The starting design is a 115-residue nanobody that sits against an acidic loop and the neighboring strands and helix of an SseB family protein from Kitasatospora, possibly a single domain of it. All structures and binding outcomes here are computed, and none has been checked by experiment.

Target sequence: MSTQVDGSGVTVGALDLARGIEAVYGGRGDSRGLTGLLRSATVLCPLVDDEPLVAESGSIRWIYAFTDEAALARFAVARGAGDRPWDFARVEGHRLLDVAVPALGGPGGVAVNVGSPAPMPFPAMGTLGTLSSRAAVAR

Starting nanobody, numbered sequentially rather than by an antibody scheme: QVQLVESGGGLVQAGGSLRLSCAASGFTRSPSKMYWYRQAPGKEREWVAAIFLIFGLLEYADSVKGRFTISRDNAKNTVYLQMNSLKPEDTAVYYCYVRKGGDYWGQGTQVTVSA

The two are predicted to dock like this:
Amino acid sequence: MSTQVDGSGVTVGALDLARGIEAVYGGRGDSRGLTGLLRSATVLCPLVDDEPLVAESGSIRWIYAFTDEAALARFAVARGAGDRPWDFARVEGHRLLDVAVPALGGPGGVAVNVGSPAPMPFPAMGTLGTLSSRAAVAR
Amino acid sequence: QVQLVESGGGLVQAGGSLRLSCAASGFTRSPSKMYWYRQAPGKEREWVAAIFLIFGLLEYADSVKGRFTISRDNAKNTVYLQMNSLKPEDTAVYYCYVRKGGDYWGQGTQVTVSA
Repeated sequence: MSTQVDGSGVTVGALDLARGIEAVYGGRGDSRGLTGLLRSATVLCPLVDDEPLVAESGSIRWIYAFTDEAALARFAVARGAGDRPWDFARVEGHRLLDVAVPALGGPGGVAVNVGSPAPMPFPAMGTLGTLSSRAAVAR
Repeated sequence: QVQLVESGGGLVQAGGSLRLSCAASGFTRSPSKMYWYRQAPGKEREWVAAIFLIFGLLEYADSVKGRFTISRDNAKNTVYLQMNSLKPEDTAVYYCYVRKGGDYWGQGTQVTVSA
């Protein structure tokens, strides 16, 4: 996929993640590398009163994350909230998966670019057992 | 009810140290971010430090960097402010603050630093 330049190419990493997700949707990509791209990327995590924005679907809690401000803006518009600024934190994906998701307590993951044509769930490792081989993410 | 209770203030000589505590209760889940502010007489309340533990962020105002350390005991849901090398200019009421479903302030604890 992409190469990070000089260790400061965090924006490049998020672009590679977005492009990797879109390639999977277009039938041109392999989903097996996407978690690695997320883990090394810096993404935007919207905040509500200094808390990560979380949605619950079935028994799974999803922290929302976005590859850039445009992706966040599309989400805000889709929610009818495009008329106000969103607070967000810039955070590496591995910190979301390894620290923030476990802090929610119970099955969880990160949902990237919700409200776009190419949303992608990333369940945390313990959550994989909760997502059966045929279970829908929204279950 | 949500409640923030500060303690640990007092009178101390310049160059001395104090440790402030803020106990948070009444939240369904522990706040992800907690702040310290201070207000000197006749001045506006100013930010001092913040801890955003789940993102590994500790933040300090320039005026206190290197002298103050914010930390958190998750088991007790308590945030601390270790204040070293205190100066008379640090004299103020110190407030704990949380933003989580509302704005919550503690009652404040007085810190007085004598020359």

The nanobody's CDR1 and CDR3 meet the target's Asp49–Glu51 loop through Ser32, Lys33, Tyr35, Lys100 and Gly101, while Arg99 lies against Asp49 and pairs with target Asp87. CDR2 brings Phe52, Ile54 and Phe55 to a largely nonpolar surface and hydrogen-bonds through its backbone to target Arg95. Each candidate is built on, and compared with, the best design so far, called the template.

What does S32K+Y35W+G102K do? It is predicted to weaken binding greatly, and no reliable pose emerges. The template's Ser32 and Tyr35 hydrogen-bond to target Glu51 and Asp50. Lysine suits an acidic loop in charge, but the bulkier replacements may disrupt those bonds.

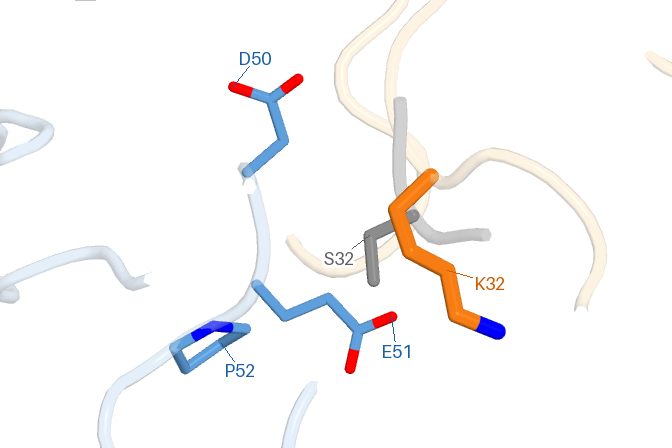
S32K beside target Asp50, Glu51 and Pro52, with the old side chain gray, the new one orange and target residues blue. These views use one predicted model apiece and draw its polar contacts as dashes; the text goes by what most predictions agree on, which may be fewer bonds.

How does S32T+F52H+G101S fare? It scores far below the template, with no dependable placement. Histidine is more polar than Phe52, which rests on target Leu47 and Asp50, and the other substitutions alter residues bonded to the acidic loop. Their effects cannot be separated.

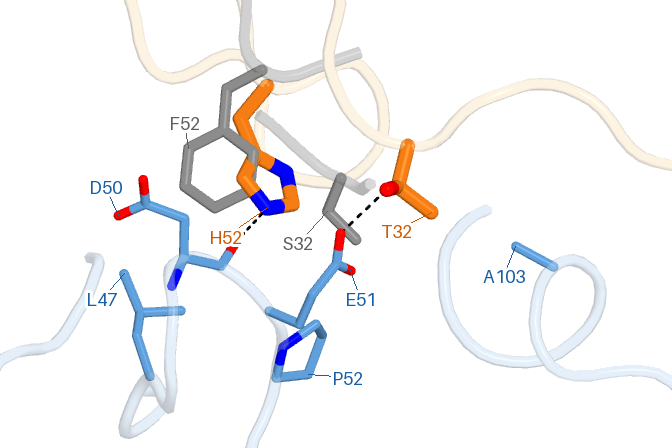
S32T and F52H with target Leu47, Asp50, Glu51, Pro52 and Ala103.

What follows from P31I+I54L+G101K? Predicted binding diminishes, and the pose is uncertain. In the template, Pro31 grazes target Glu51, Ile54 lies against Pro52, and Gly101's backbone bonds to Asp49. Changed loop shapes are a possible cause.

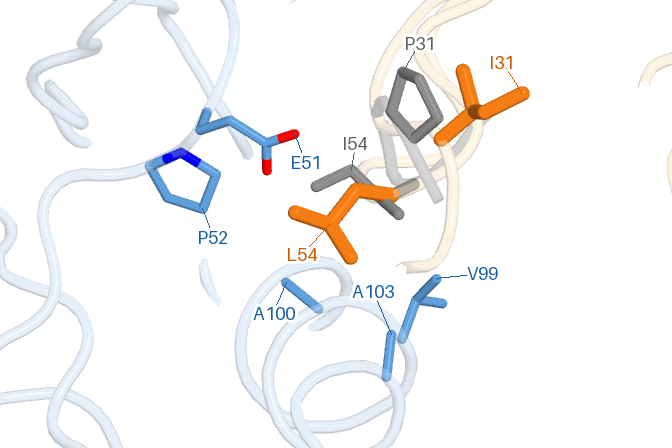
I54L and P31I near target Glu51, Pro52, Val99, Ala100 and Ala103.

What about F55H+R99Q? This candidate is much less likely to bind, by the model, and finds no settled pose. Phe55 covers target Cys45, Leu47, Ala89 and Val91, a greasy patch probably ill suited to histidine. Glutamine also removes the charge behind Arg99's salt bridge to target Asp87.

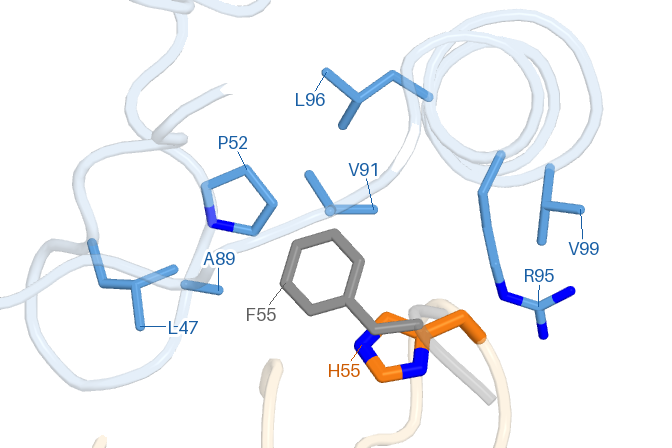
F55H laid onto the template's pose, among target Leu47, Pro52, Ala89, Val91, Arg95, Leu96 and Val99.

What is the effect of R29A+G101H? Predicted binding is about unchanged. Alanine gives up Arg29's hydrogen bond to the backbone of target Leu104, but also removes a positive charge close to target Arg61, so the effects may cancel. His101 only brushes Asp49, where glycine made a backbone bond. The template stays.

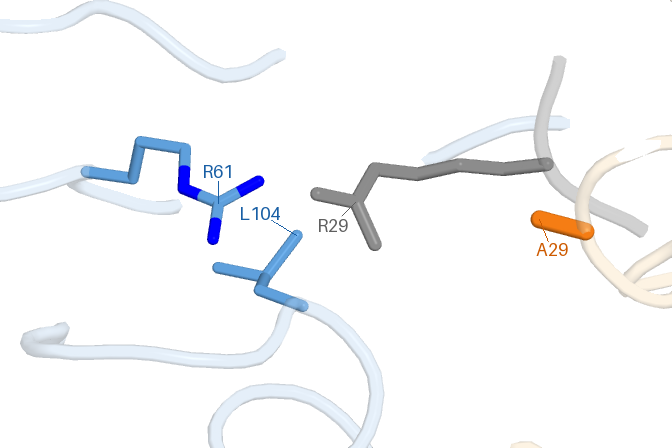
R29A with target Arg61 and Leu104.

How does S32N+F52M+I54F compare? It is predicted to bind more tightly and becomes the template. Asn32 keeps the backbone bond to target Glu51, trades serine's other bond for one to the Asp50 backbone, and nestles against Glu51 and Pro52. Phe54 retains the Pro52 and Arg95 contacts and reaches Ala100 and Ala103 on the target helix. Met52 touches Ala89 instead of Leu47 and Asp50. Broader packing plausibly outweighs the loss of Gly101's bond to Asp49, though no single substitution can be credited.

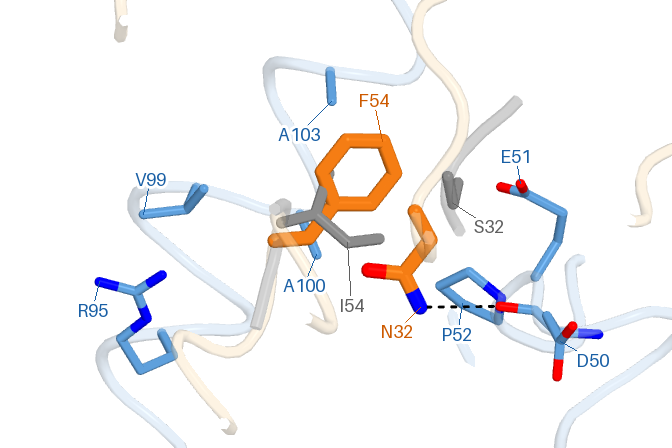
I54F and S32N with target Asp50, Glu51, Pro52, Arg95, Val99, Ala100 and Ala103.

What comes of K33R+L53V+F55Y? It scores level with the template and is not kept. Arg33 adds a salt bridge to target Asp50, while Val53 loses leucine's backbone bond to Arg95. Tyr55 stays in the nonpolar patch, gaining Ala100 but leaving Leu47, Pro52 and Arg95. With further contacts shifting elsewhere, gains and losses appear to balance.

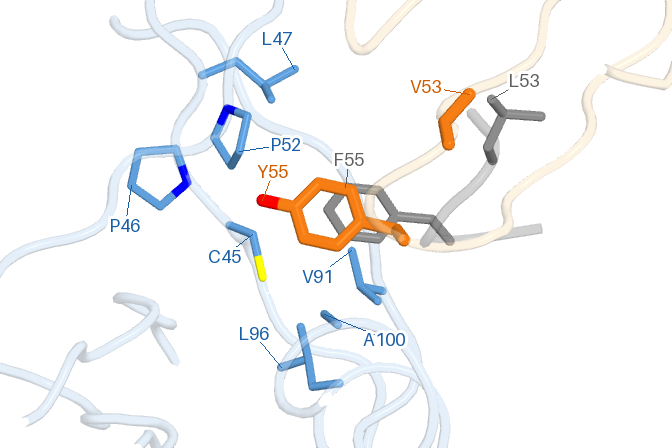
F55Y and L53V with target Cys45, Pro46, Leu47, Pro52, Val91, Leu96 and Ala100.

Where does S30G+F54I+F55W land? Far below the template in predicted binding, without a trustworthy pose. Ser30 has no regular target contact, but Phe54 and Phe55 cover much of the nonpolar surface. Isoleucine probably gives up reach toward the helix, and tryptophan may be too large for the space by target Leu47 and Val91.

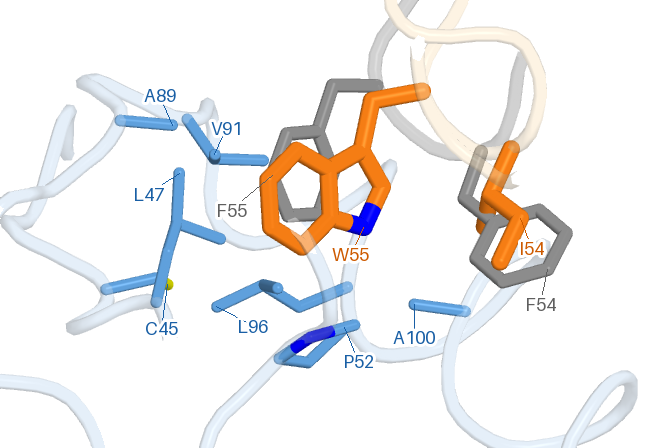
F55W and F54I with target Cys45, Leu47, Pro52, Ala89, Val91, Leu96 and Ala100.

What happens with F55Y+R99E? It is predicted to diminish binding sharply, leaving the pose unresolved. The template's Arg99 now forms salt bridges with target Asp49 and Asp50, which would repel glutamate. Since Tyr55 was accommodated earlier, the charge reversal is the likelier cause.

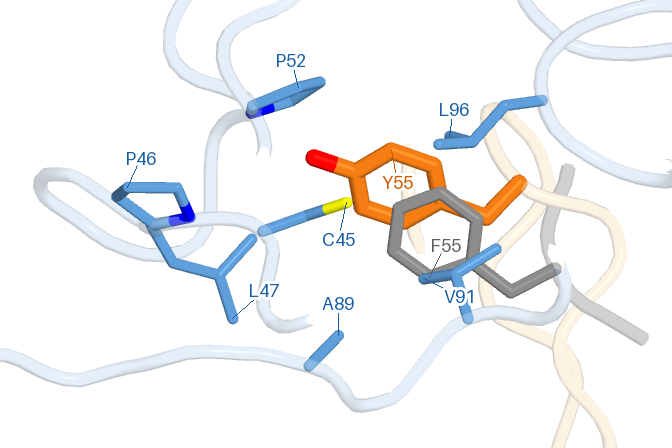
F55Y with target Cys45, Pro46, Leu47, Pro52, Ala89, Val91 and Leu96.

What does L57I+G101Y bring? It is predicted to boost binding, and both substitutions carry forward. Ile57, like leucine, only skims target Ala89 and Arg90. Tyr101 restores the backbone bond to Asp49 and lies against Asp49 and Glu51, where glycine had no side chain to offer. That suggests tyrosine drives the gain, even as the nanobody's Lys100 loses its salt bridge to Glu51.

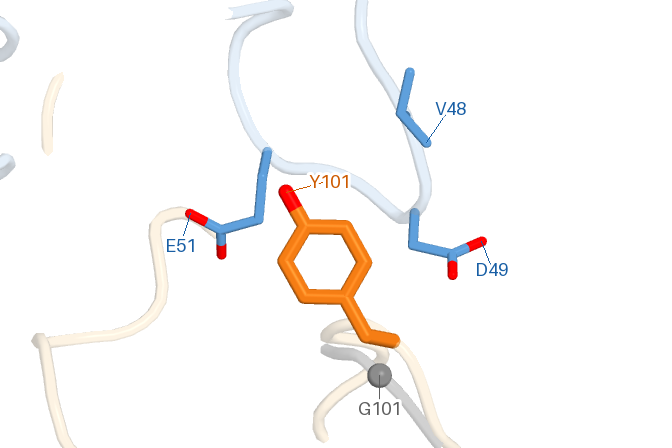
G101Y with target Val48, Asp49 and Glu51.

How does Y35E fare? It is predicted to bind more weakly. Tyr35 both hydrogen-bonds to target Asp50 and rests against it, whereas glutamate sets one negative charge beside another. The nanobody's Lys33 gains a salt bridge to Asp50, apparently too little to compensate.

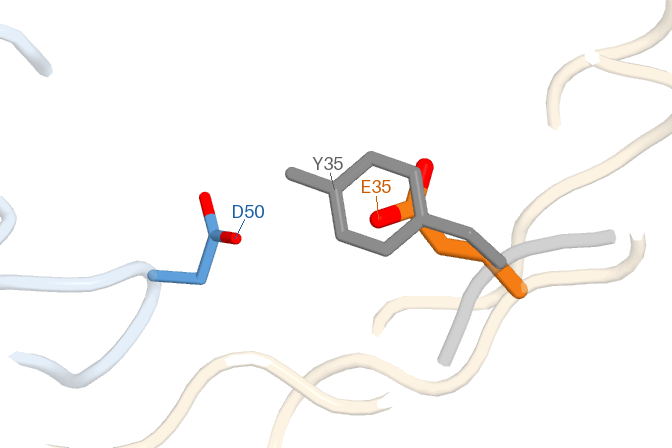
Y35E beside target Asp50.

What does L53P do? The candidate is more likely to bind, by the model, and becomes the template. Leu53 by now scarcely reaches target Arg95, while Pro53 makes a backbone hydrogen bond to it. Proline's ring may hold CDR2 in a suitable shape. Phe54 shifts from target Pro52 to Val99, Phe55 gains Ala100 but loses its own Arg95 bond, and Lys100 regains its salt bridge to Glu51.

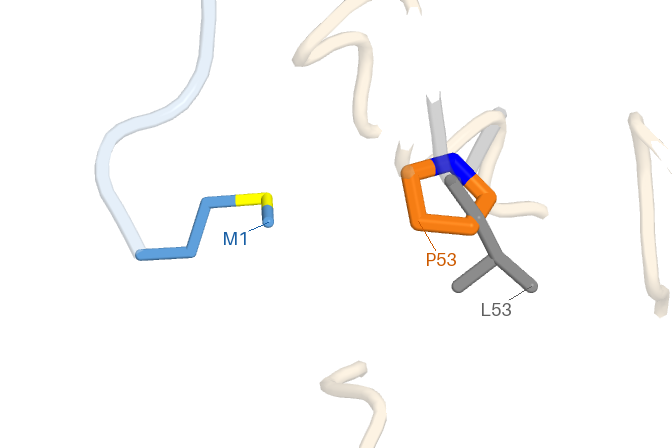
L53P with target Met1.

What results from P31I+L58I? It is predicted to weaken binding. Ile31 grazes target Glu51 just as proline does, and neither residue at position 58 holds a target contact. Met52 loses touch with target Ala89, but the contacts otherwise leave the decline unexplained.

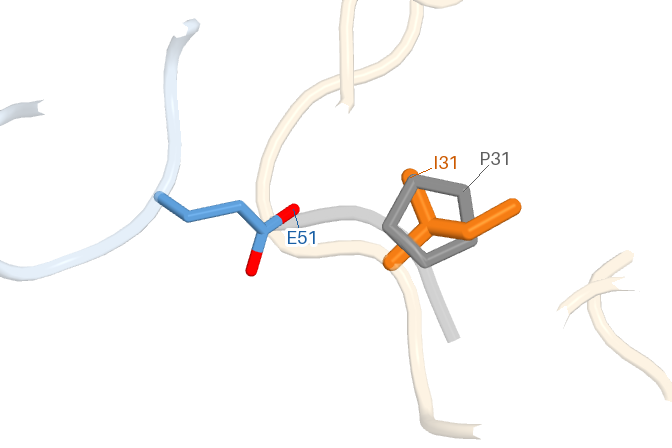
P31I beside target Glu51.

How does P53K+F54L+I57L compare? It scores far below the template. Lys53 keeps the backbone bond to target Arg95, and position 57 stays peripheral. Leu54 gains Pro52 and an Arg95 bond but loses Val99 and Ala103, while Asn32, Met52 and Phe55 each shed some packing. Less coverage of the helix and a looser CDR2 could both contribute.

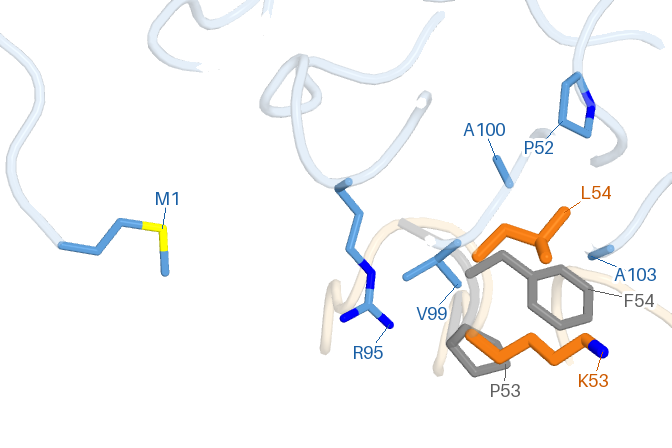
F54L and P53K with target Met1, Pro52, Arg95, Val99, Ala100 and Ala103.

What about N32G+F54I+Y101G? Predicted binding falls steeply, and no convincing pose remains. The glycines strip away side chains that lie along the target's Val48–Pro52 stretch, and isoleucine replaces the ring facing the helix. Ile54 and Gly101 both occur in the starting design, so the collapse probably reflects the combination.

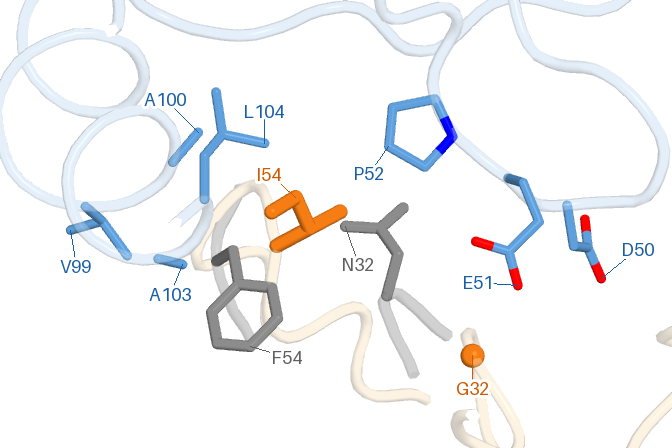
F54I and N32G with target Asp50, Glu51, Pro52, Val99, Ala100, Ala103 and Leu104.

What is the effect of F54D+F55Y? It is predicted to bind far more weakly, with no credible placement. Aspartate would put a charge where Phe54 covers target Val99, Ala100 and Ala103, which offer it no partner. That seems a greater burden than adding a hydroxyl to Phe55.

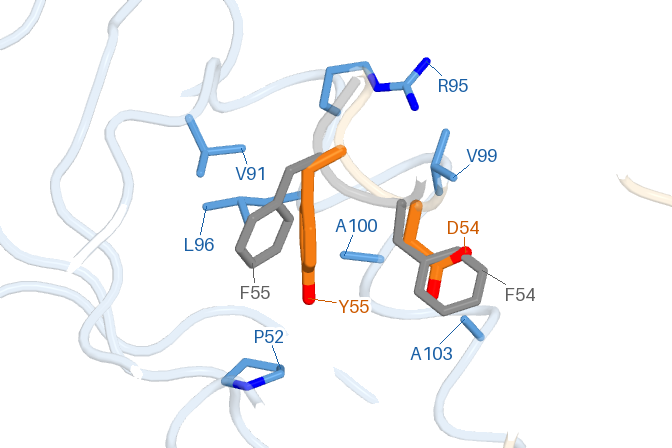
F55Y and F54D laid onto the template's pose, with target Pro52, Val91, Arg95, Leu96, Val99, Ala100 and Ala103.

The best design overall carries S32N+F52M+L53P+I54F+L57I+G101Y. It is predicted to bind far more tightly than the start, with a confidently modelled interface.

Final nanobody: QVQLVESGGGLVQAGGSLRLSCAASGFTRSPNKMYWYRQAPGKEREWVAAIMPFFGILEYADSVKGRFTISRDNAKNTVYLQMNSLKPEDTAVYYCYVRKYGDYWGQGTQVTVSA

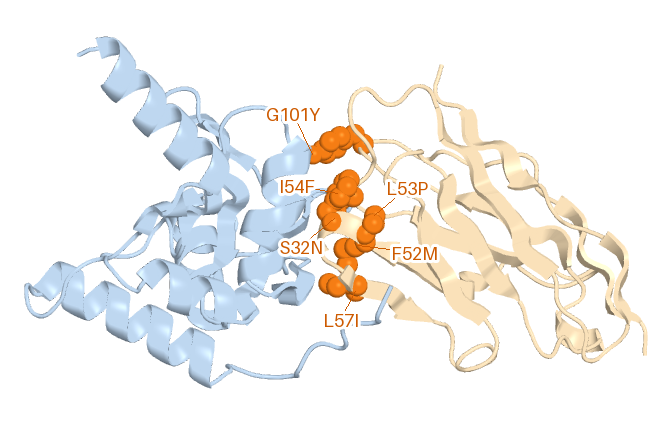
The whole final complex, with the target pale blue, the nanobody pale orange and side chains that differ from the start as orange spheres.

What, then, does this target want from a binder? On its nonpolar strands and helix, the predictions favor adjacent aromatic rings: Phe54 against target Val99, Ala100 and Ala103, and Phe55 across Cys45, Leu47, Pro52, Ala89, Val91, Leu96 and Ala100. Beside them, they favor a rigid Pro53 whose backbone accepts a hydrogen bond from target Arg95. Along the acidic loop, they favor hydrogen bonding and close packing from Asn32, Tyr35 and Tyr101, supported by positive side chains at binder positions 33, 99 and 100.

The predictions argue against acidic residues at binder positions 35, 54 and 99, most directly at 35, where the substitution was made alone. Smaller side chains at 54 and histidine or tryptophan at 55 also look unfavorable, though they were only tried in combination. Added positive charge is no guarantee either: the modelled gains come with closer packing and backbone hydrogen bonds, while the existing charge pairing with the acidic loop is largely kept.